# Fitting a nanobody to an ArsR/SmtB family transcription factor

A surface that mixes charged, greasy and very small side chains poses a problem of recognition. Its partner must bury the nonpolar parts, satisfy the polar groups it covers, and match the contours of both. Here the surface belongs to an ArsR/SmtB family transcription factor from Rathayibacter, and the binder is a nanobody. All structures and binding outcomes described are computed, not measured.

Target sequence: MDAPRDDDHGDLLRAMKALSNPSKVDIIRYLASVPQATGGLIQASTNLARATLNLHLRELEDLHLVTVDVDLPRGQRTGYGPRYSLDVKRLESIADQQKRFLLRLTDDPPSDTGPAGASAR

Starting nanobody: EVQLQASGGGLVQPGGSLRLSCAASGITISSYAMSWYRQAPGKQREVVATISKKGIPAYQDSVEGRFTISRDMAKNTVYLQMNSLKPEDTAVYFCNALRVSGGLLNYWGQGTQVTVSS

Backbone model:
């Protein structure tokens, strides 16, 4: 049925790794203090090199932890300073998923309710 | 005790200018990213301009070219020069000091009202 894909665990583990990276955490904590900010504003507040900031923002966006407010027509982001925001609901979801994963809360149902041990193993 | 005292707000016509000042005590502003935020009625507070610890300014798109953030280290004071003011710049403006690395230190000043109307 709807068994989790390998990518679902991979996505959670990538998110957990990002949340332990000091520079990415600095970005997240800054964005928690503002409704939105441009890359230049984030750089000024975090004191990160621009290339490093851009890589981190891309990864955070790919993880859906950060959203981008794009005011340009589709396909024409270049030349505009995108505005970044923290997705608090996504962050809360990752925390809940981490808890359920580590505590194995999603493992519950079937083996306790049916005949167990039918197999020779 | 950390204090950030913002001043210089007022009523001004469109196209006019104002200069906001934020005098800091209890911190040395060169150790912080210093920012101006604004909040219009019914809207979320937003960052307007930041000057980094190294003195490098950054701006929100809507104010770039019209506003200039600067600082005077001897007076421990941050400024926001606001030119070519528009009605949409009407808001309460707040000074902020932020240090992110190693932990979050985040200080806010009292707001100063800026009103742009004809």
């Amino acid at each position: 049925m709807d068994a989790p894909r390998d990518d679902d665990h991979g996505d959670l583990l990538r998110a957990m790794k990002a949340l332990s990276n000091p520079s990415k955490v600095d970005i997240i904590r800054y964005l928690a203090s503002v409704p939105q900010a441009t890359g230049g504003l984030i750089q000024a507040s975090t004191n990160l090199a621009r290339a490093t900031l851009n890589l981190h923002l891309r990864e955070l966006e790919d993880l859906h932890l950060v959203t981008v407010d794009v005011d340009l027509p589709r396909g024409q982001r270049t030349g505009y300073g995108p505005r970044y925001s923290l997705d608090v609901k996504r962050l809360e979801s990752i925390a809940d998923q981490q808890k359920r994963f580590l505590l194995r809360l999603t493992d519950d149902p079937p083996s306790d309710t049916g005949p167990a041990g039918a197999s020779a193993r | 005790e950390v204090q950030l005292q913002a001043s210089g707000g007022g009523l001004v016509q469109p196209g006019g200018s104002l200069r906001l000042s934020c005098a800091a005590s209890g911190i040395t502003i060169s150790s912080y990213a210093m920012s101006w935020y604004r909040q219009a009625p019914g809207k979320q507070r937003e960052v307007v301009a930041t000057i980094s610890k190294k003195g490098i300014p950054a701006y929100q798109d809507s104010v770039e070219g019209r506003f200039t953030i600067s600082r005077d280290m001897a007076k421990n004071t941050v400024y926001l020069q606001m030119n070519s003011l528009k009605p949409e710049d009407t808001a309460v403006y707040f000074c902020n000091a932020l240090r992110v690395s190693g932990g979050l230190l985040n200080y806010w000043g009292q707001g100063t009202q800026v009103t742009v109307s004809s």

Numbering runs sequentially along each chain and follows no antibody scheme. At the start, the binder's CDR3 meets a helical stretch of the target, with L98 against Y30, V100 against D26 and L104 against R29. Binder A33 in CDR1 rests on target S45, while CDR2 residues T50, S52 and A58 cover target G40, L41 and A44. Framework residues Y37, Q44 and V47 lie along the target loop that includes V34 and P35.

Each round makes replacements in the binder and compares the result with the parent, the best design up to that point.

## Round 1: Y59->W + L104->Y

For the Y59->W + L104->Y variant, the predicted strength of binding grows. In CDR2, Y59 only grazes target T38 and L41, whereas W59 makes a backbone hydrogen bond with T38. In CDR3, Y104 lies against target R29 as the leucine did, and an aromatic ring is a natural partner for arginine's flat, charged end. Either replacement could supply the gain, and both are carried forward.

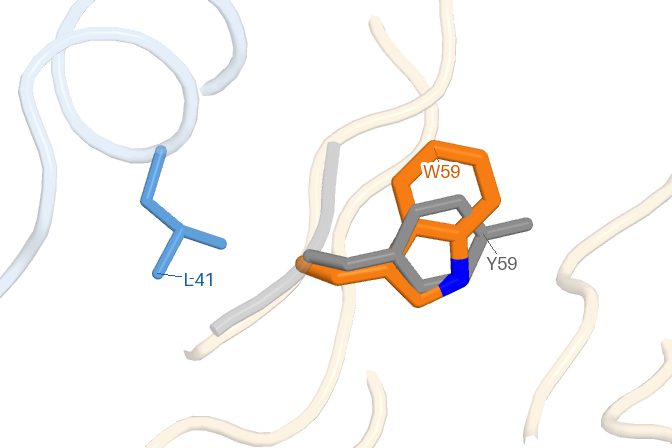
Y59->W beside target L41, with the old side chain in gray, the new one in orange and target residues in blue. Here and below, any dashes link polar atoms that lie close in one sampled model; only those that persist from model to model count as bonds in the text.

## Round 2: W59->M + L98->Q

Under W59->M + L98->Q, modelled binding to the target is worse. M59 gives up the backbone hydrogen bond with target T38. Q98 brushes target Y30 and S45 as lightly as the leucine did, and now S33 too. Binder Q44 also loses target P35, and binder V100 loses T46. The interface appears to loosen broadly, though neither replacement can be singled out. The parent stays.

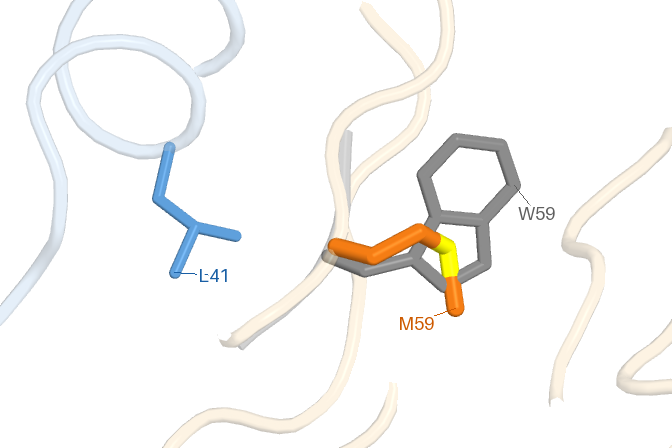
W59->M near target L41.

## Round 3: T50->Y

Carrying T50->Y, the binder is predicted to bind far worse than the parent. T50 in CDR2 sits against target A44, and with tyrosine there the model finds no dependable way to seat the nanobody. A phenol ring probably needs more room than this helix face leaves. The replacement is dropped.

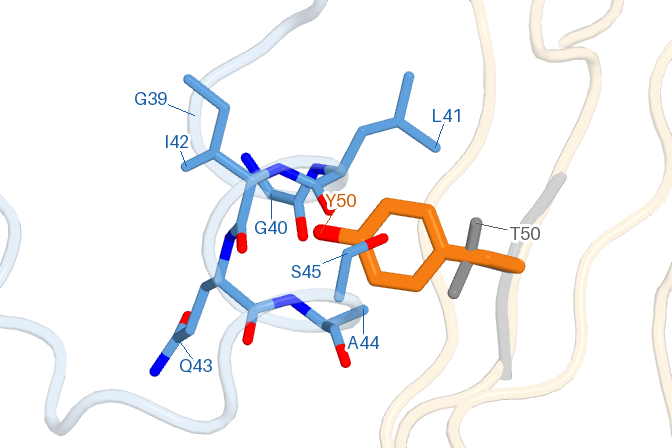
T50->Y laid onto the parent's pose, with target residues G39 through S45.

## Round 4: S35->L + A58->K

Should the binder carry S35->L + A58->K, its expected affinity will fall sharply. S35 in CDR1 has no stable contact with the target, while A58 fits against target G40 and L41. The variant has no reliable bound arrangement. A long, charged lysine seems ill suited to that close nonpolar contact, but the leucine could also disturb the binder. Neither is kept.

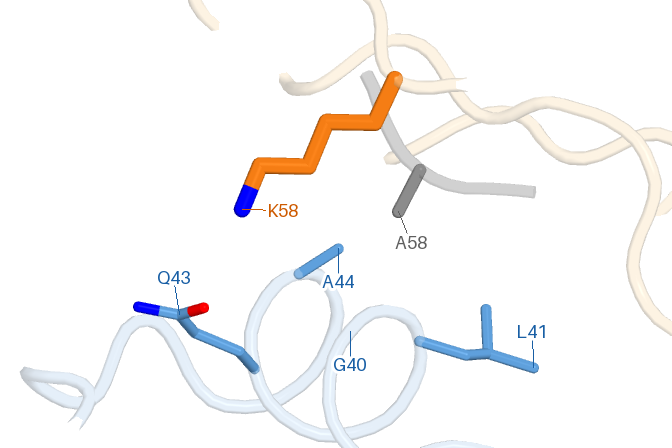
A58->K with target G40, L41, Q43 and A44.

## Round 5: S52->F + A58->H

With S52->F + A58->H evaluated, the binder is predicted to bind much more weakly than the parent. Both replacements put rings where small CDR2 side chains meet the target helix, S52 at A44 and A58 at G40 and L41. No trustworthy complex emerges. Crowding at either position is a plausible cause, and the parent is retained.

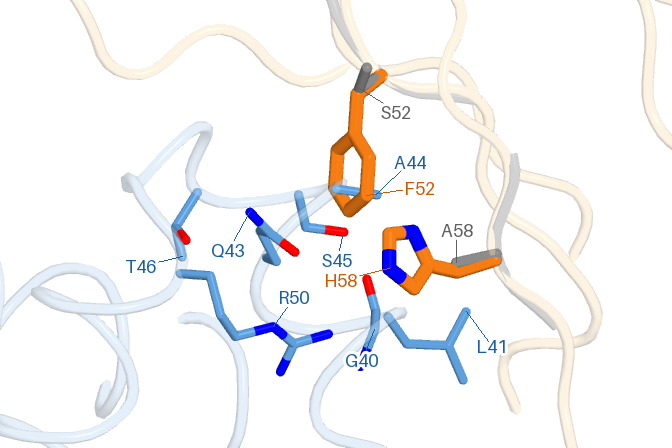
S52->F + A58->H laid onto the parent's pose, with target residues including G40, L41, A44 and S45.

## Round 6: G103->D

For the G103->D variant, the computed strength of binding grows greatly. G103 in CDR3 has no lasting target contact, and D103 itself only skims target R29. The larger changes are next door. Binder V100 gains a backbone hydrogen bond with R29 and contact with target Y30, and binder S101 hydrogen-bonds to target D26.

Replacing a flexible glycine may settle the loop into a shape that fits the helix, and a negative charge near R29 may help, although no salt bridge appears. This variant becomes the parent.

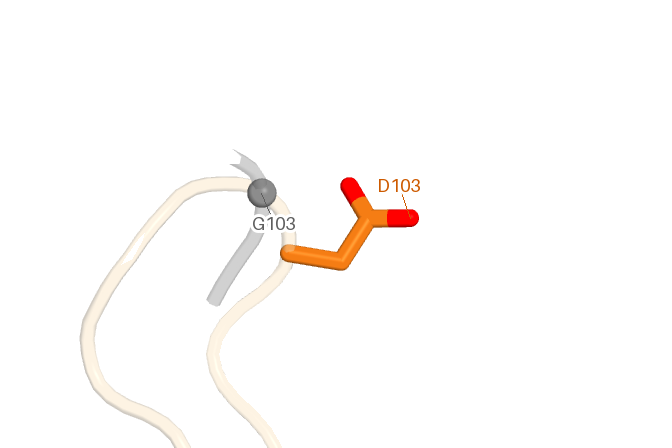
G103->D, with no target residue close enough to be drawn.

## Round 7: A33->P + I56->N

Under A33->P + I56->N, predicted binding is better. P33 rests on target S45 as the alanine did, and N56 in CDR2 stays at the fringe of target A44. Binder V100 loses contact with target T46, so the contacts do not explain the gain. Proline may stiffen CDR1, or asparagine may suit a peripheral position better than isoleucine. Both pass into the new parent.

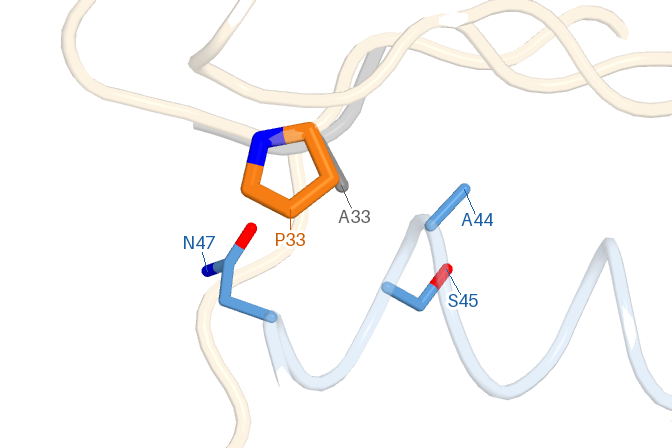
A33->P with target A44, S45 and N47.

## Round 8: P33->Q + A58->L

Carrying P33->Q + A58->L, the binder is expected to bind far worse than the parent. Longer side chains replace the compact ones facing target S45 and the target's G40 and L41, and the binder's placement becomes uncertain. Either could hold the surfaces apart, and this pair cannot show which. Both are discarded.

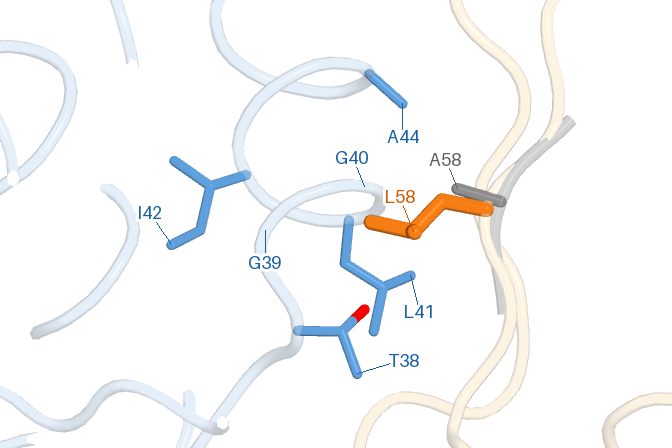
A58->L laid onto the parent's pose, with target residues including T38, G40, L41 and A44.

## Round 9: S101->M

Should the binder carry S101->M, its predicted affinity will fall steeply. In the current parent, S101 only lightly meets target D26 and R29, and M101 is similarly marginal at D26 and T46. So small a shift in contacts does not account for the loss. A small polar residue may matter to the shape of CDR3, or to the charged surroundings. Serine stays.

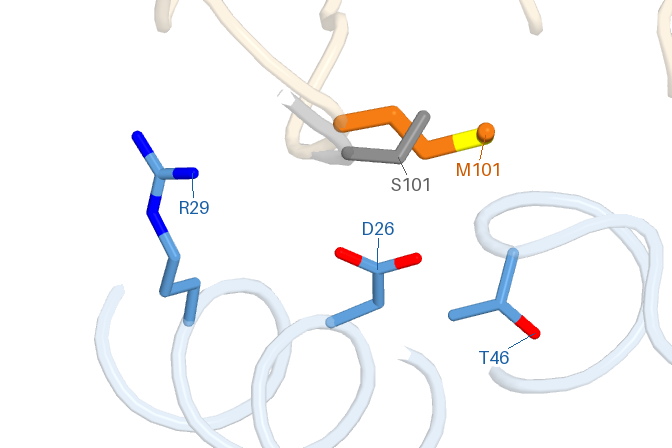
S101->M with target D26, R29 and T46.

## Round 10: A58->V

With A58->V evaluated, the binder is modelled as binding more weakly than the parent. V58 keeps target G40 and L41 and adds A44, but the cost appears elsewhere. Binder V47 loses target V34, W59 loses its backbone hydrogen bond with target T38, and Q60 loses its hydrogen bond to the backbone of target Q36.

The branched side chain seems to act as a wedge, gaining local contact while lifting its neighbors from the target loop. Alanine is retained.

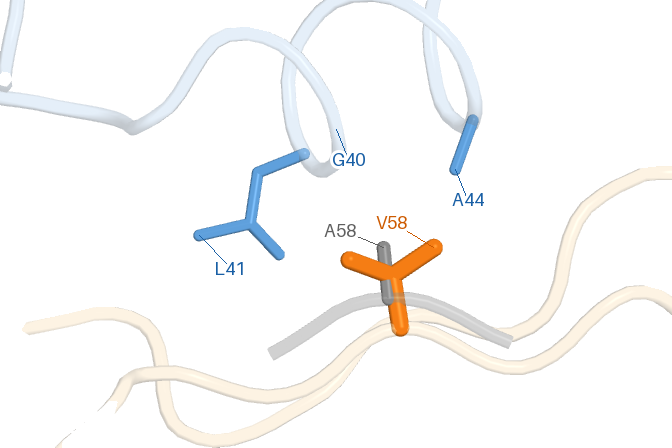
A58->V with target G40, L41 and A44.

## Round 11: P33->N + S101->A

For the P33->N + S101->A variant, the expected strength of binding shrinks drastically. The binder loses the proline against target S45 and the hydroxyl near target D26 and R29, and no convincing complex is predicted. Asparagine may fit poorly, or CDR3 may need its serine. The effects cannot be separated, and the parent stands.

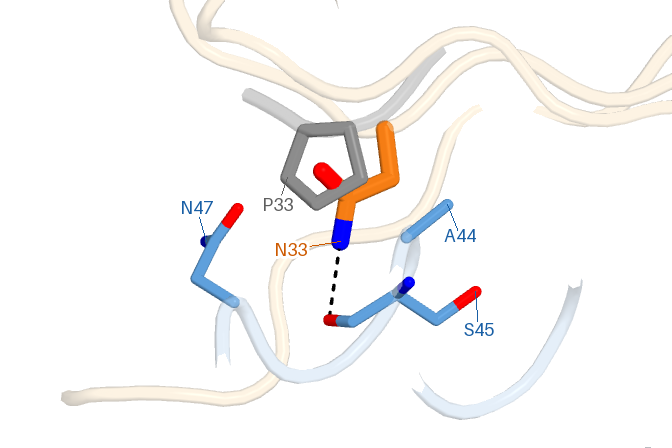
P33->N with target A44, S45 and N47.

## Round 12: T50->R

Under T50->R, computed binding is far worse. Arginine replaces the short threonine against target A44, and the nanobody no longer docks in a well-defined way. Its charge could be costly to bury, but the similar result with tyrosine suggests size as the shared problem. Threonine stays.

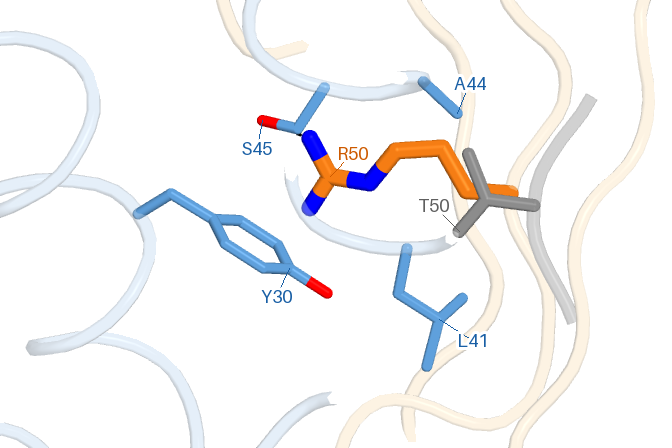
T50->R with target Y30, L41, A44 and S45.

## Round 13: V100->H + Y104->F

Carrying V100->H + Y104->F, the binder is predicted to bind much worse than the parent. V100 nestles against target D26, R29 and Y30 and makes a backbone hydrogen bond with R29, whereas H100 keeps only a glancing contact with D26. F104 shifts from target R29 to S33, and binder G102 loses its backbone hydrogen bond with R29.

New interactions do form: binder D103 makes a salt bridge with R29, S101 makes a backbone hydrogen bond with it, and E46 meets target P35. They apparently cannot repay the lost fit of CDR3. The variant is set aside.

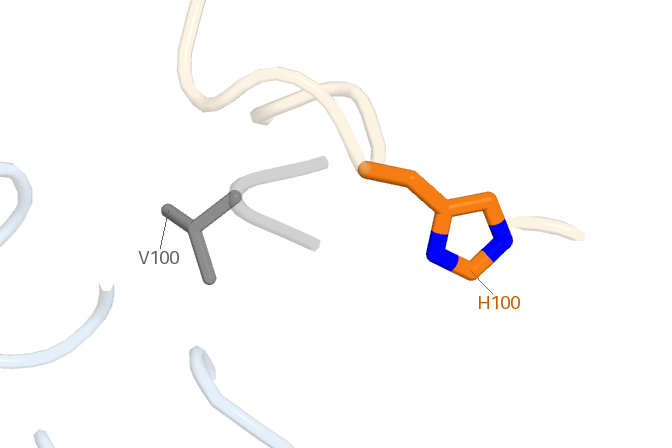
V100->H with the old binder laid onto the new pose and no target residue close enough to be drawn.

## Round 14: S52->G + Y104->F

Should the binder carry S52->G + Y104->F, its predicted affinity will hold about steady. G52 has a lighter contact with target A44 than the serine, while F104 stays against target R29. Unless the two effects cancel, neither the serine side chain nor the tyrosine hydroxyl is essential. This points to H100 as the likelier cause of the previous loss. With no clear gain, the parent remains.

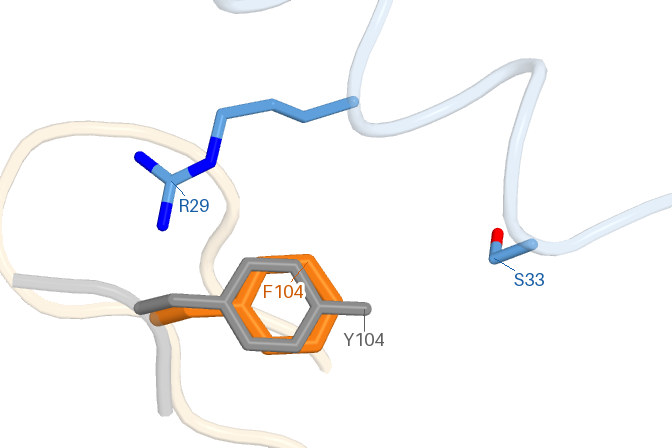
Y104->F with target R29 and S33.

## Round 15: S101->W + G102->Y

With S101->W + G102->Y evaluated, the binder is expected to bind far more weakly than the parent. Large aromatics replace the serine near target D26 and the glycine whose backbone hydrogen-bonds with target R29. The model cannot place this variant with assurance. Added bulk or the loss of glycine's backbone freedom may distort CDR3, and neither replacement is kept.

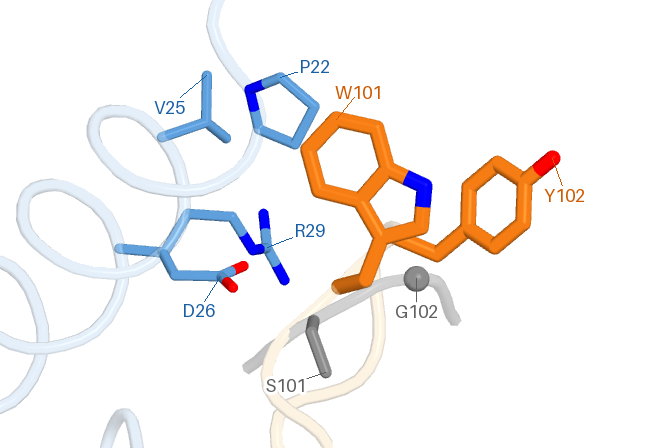
S101->W + G102->Y with target P22, V25, D26 and R29.

## Round 16: P33->Q

For the P33->Q variant, the predicted strength of binding shrinks severely. The proline's contact with target S45 gives way to an unresolved binding mode. Alanine and proline both fit here, so the longer, polar glutamine probably lacks room. It suffices to explain round 8, which therefore says little about L58. Proline stays.

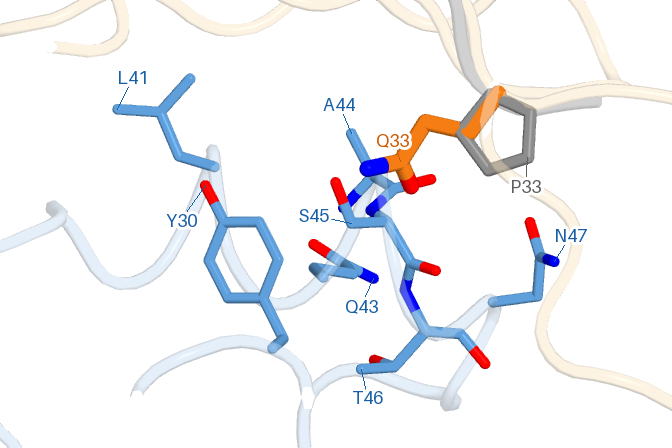
P33->Q laid onto the parent's pose, with target Y30, L41 and Q43 through N47.

## Round 17: T50->E

Under T50->E, modelled binding is far worse. Glutamate takes the threonine's place at target A44, and again no credible complex results. Aromatic, positive and negative replacements all fare alike, which suggests limited space more than a preference for either charge. The parent is unchanged.

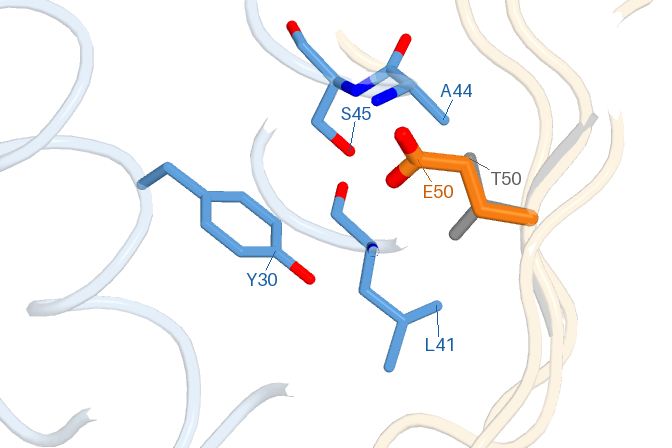
T50->E laid onto the parent's pose, with target Y30, L41, A44 and S45.

## The resulting design

The best design is the parent from round 7, carrying A33->P + I56->N + Y59->W + G103->D + L104->Y. It is predicted to bind far better than the starting nanobody, and its interface is modelled with confidence.

Final sequence: EVQLQASGGGLVQPGGSLRLSCAASGITISSYPMSWYRQAPGKQREVVATISKKGNPAWQDSVEGRFTISRDMAKNTVYLQMNSLKPEDTAVYFCNALRVSGDYLNYWGQGTQVTVSS

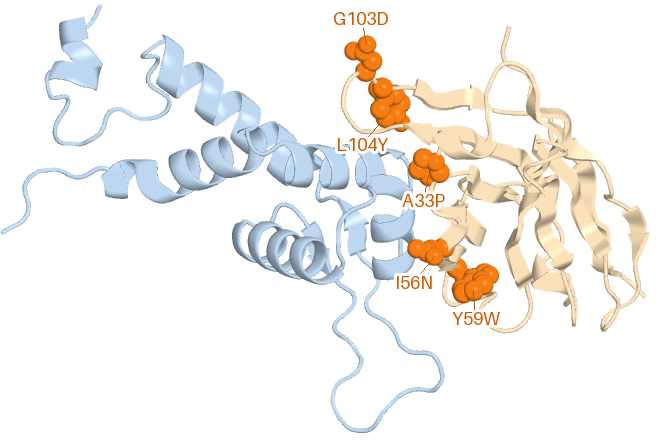
The final complex, with the target in pale blue, the binder in pale orange and the side chains that differ from the start as orange spheres.

## What this target wants from a binder

Against the target helix from G40 to S45, the predictions favor compact side chains: proline or alanine at binder position 33, threonine at 50, serine or perhaps glycine at 52, and alanine at 58. Longer residues are best avoided here, and even valine at 58 is predicted to cost more than it gains.

At target D26, R29 and Y30, they favor a CDR3 that presents L98 and V100 for nonpolar contact and hydrogen-bonds to R29 through the backbone at 100 and 102. That loop does best with small residues at 101 and 102, aspartate at 103 and an aromatic ring at 104. G103->D is the only gain traced to a single replacement.

Along the target loop from V34 to T38, the favored design keeps framework Y37, Q44 and V47 in contact, with hydrogen bonds from W59 and Q60. Nearby, binder D61 forms a salt bridge with target R83. These framework residues are never varied, so their individual worth is unknown. Across the site, the predictions favor preserving this close fit over adding bulk or a new contact that displaces existing ones.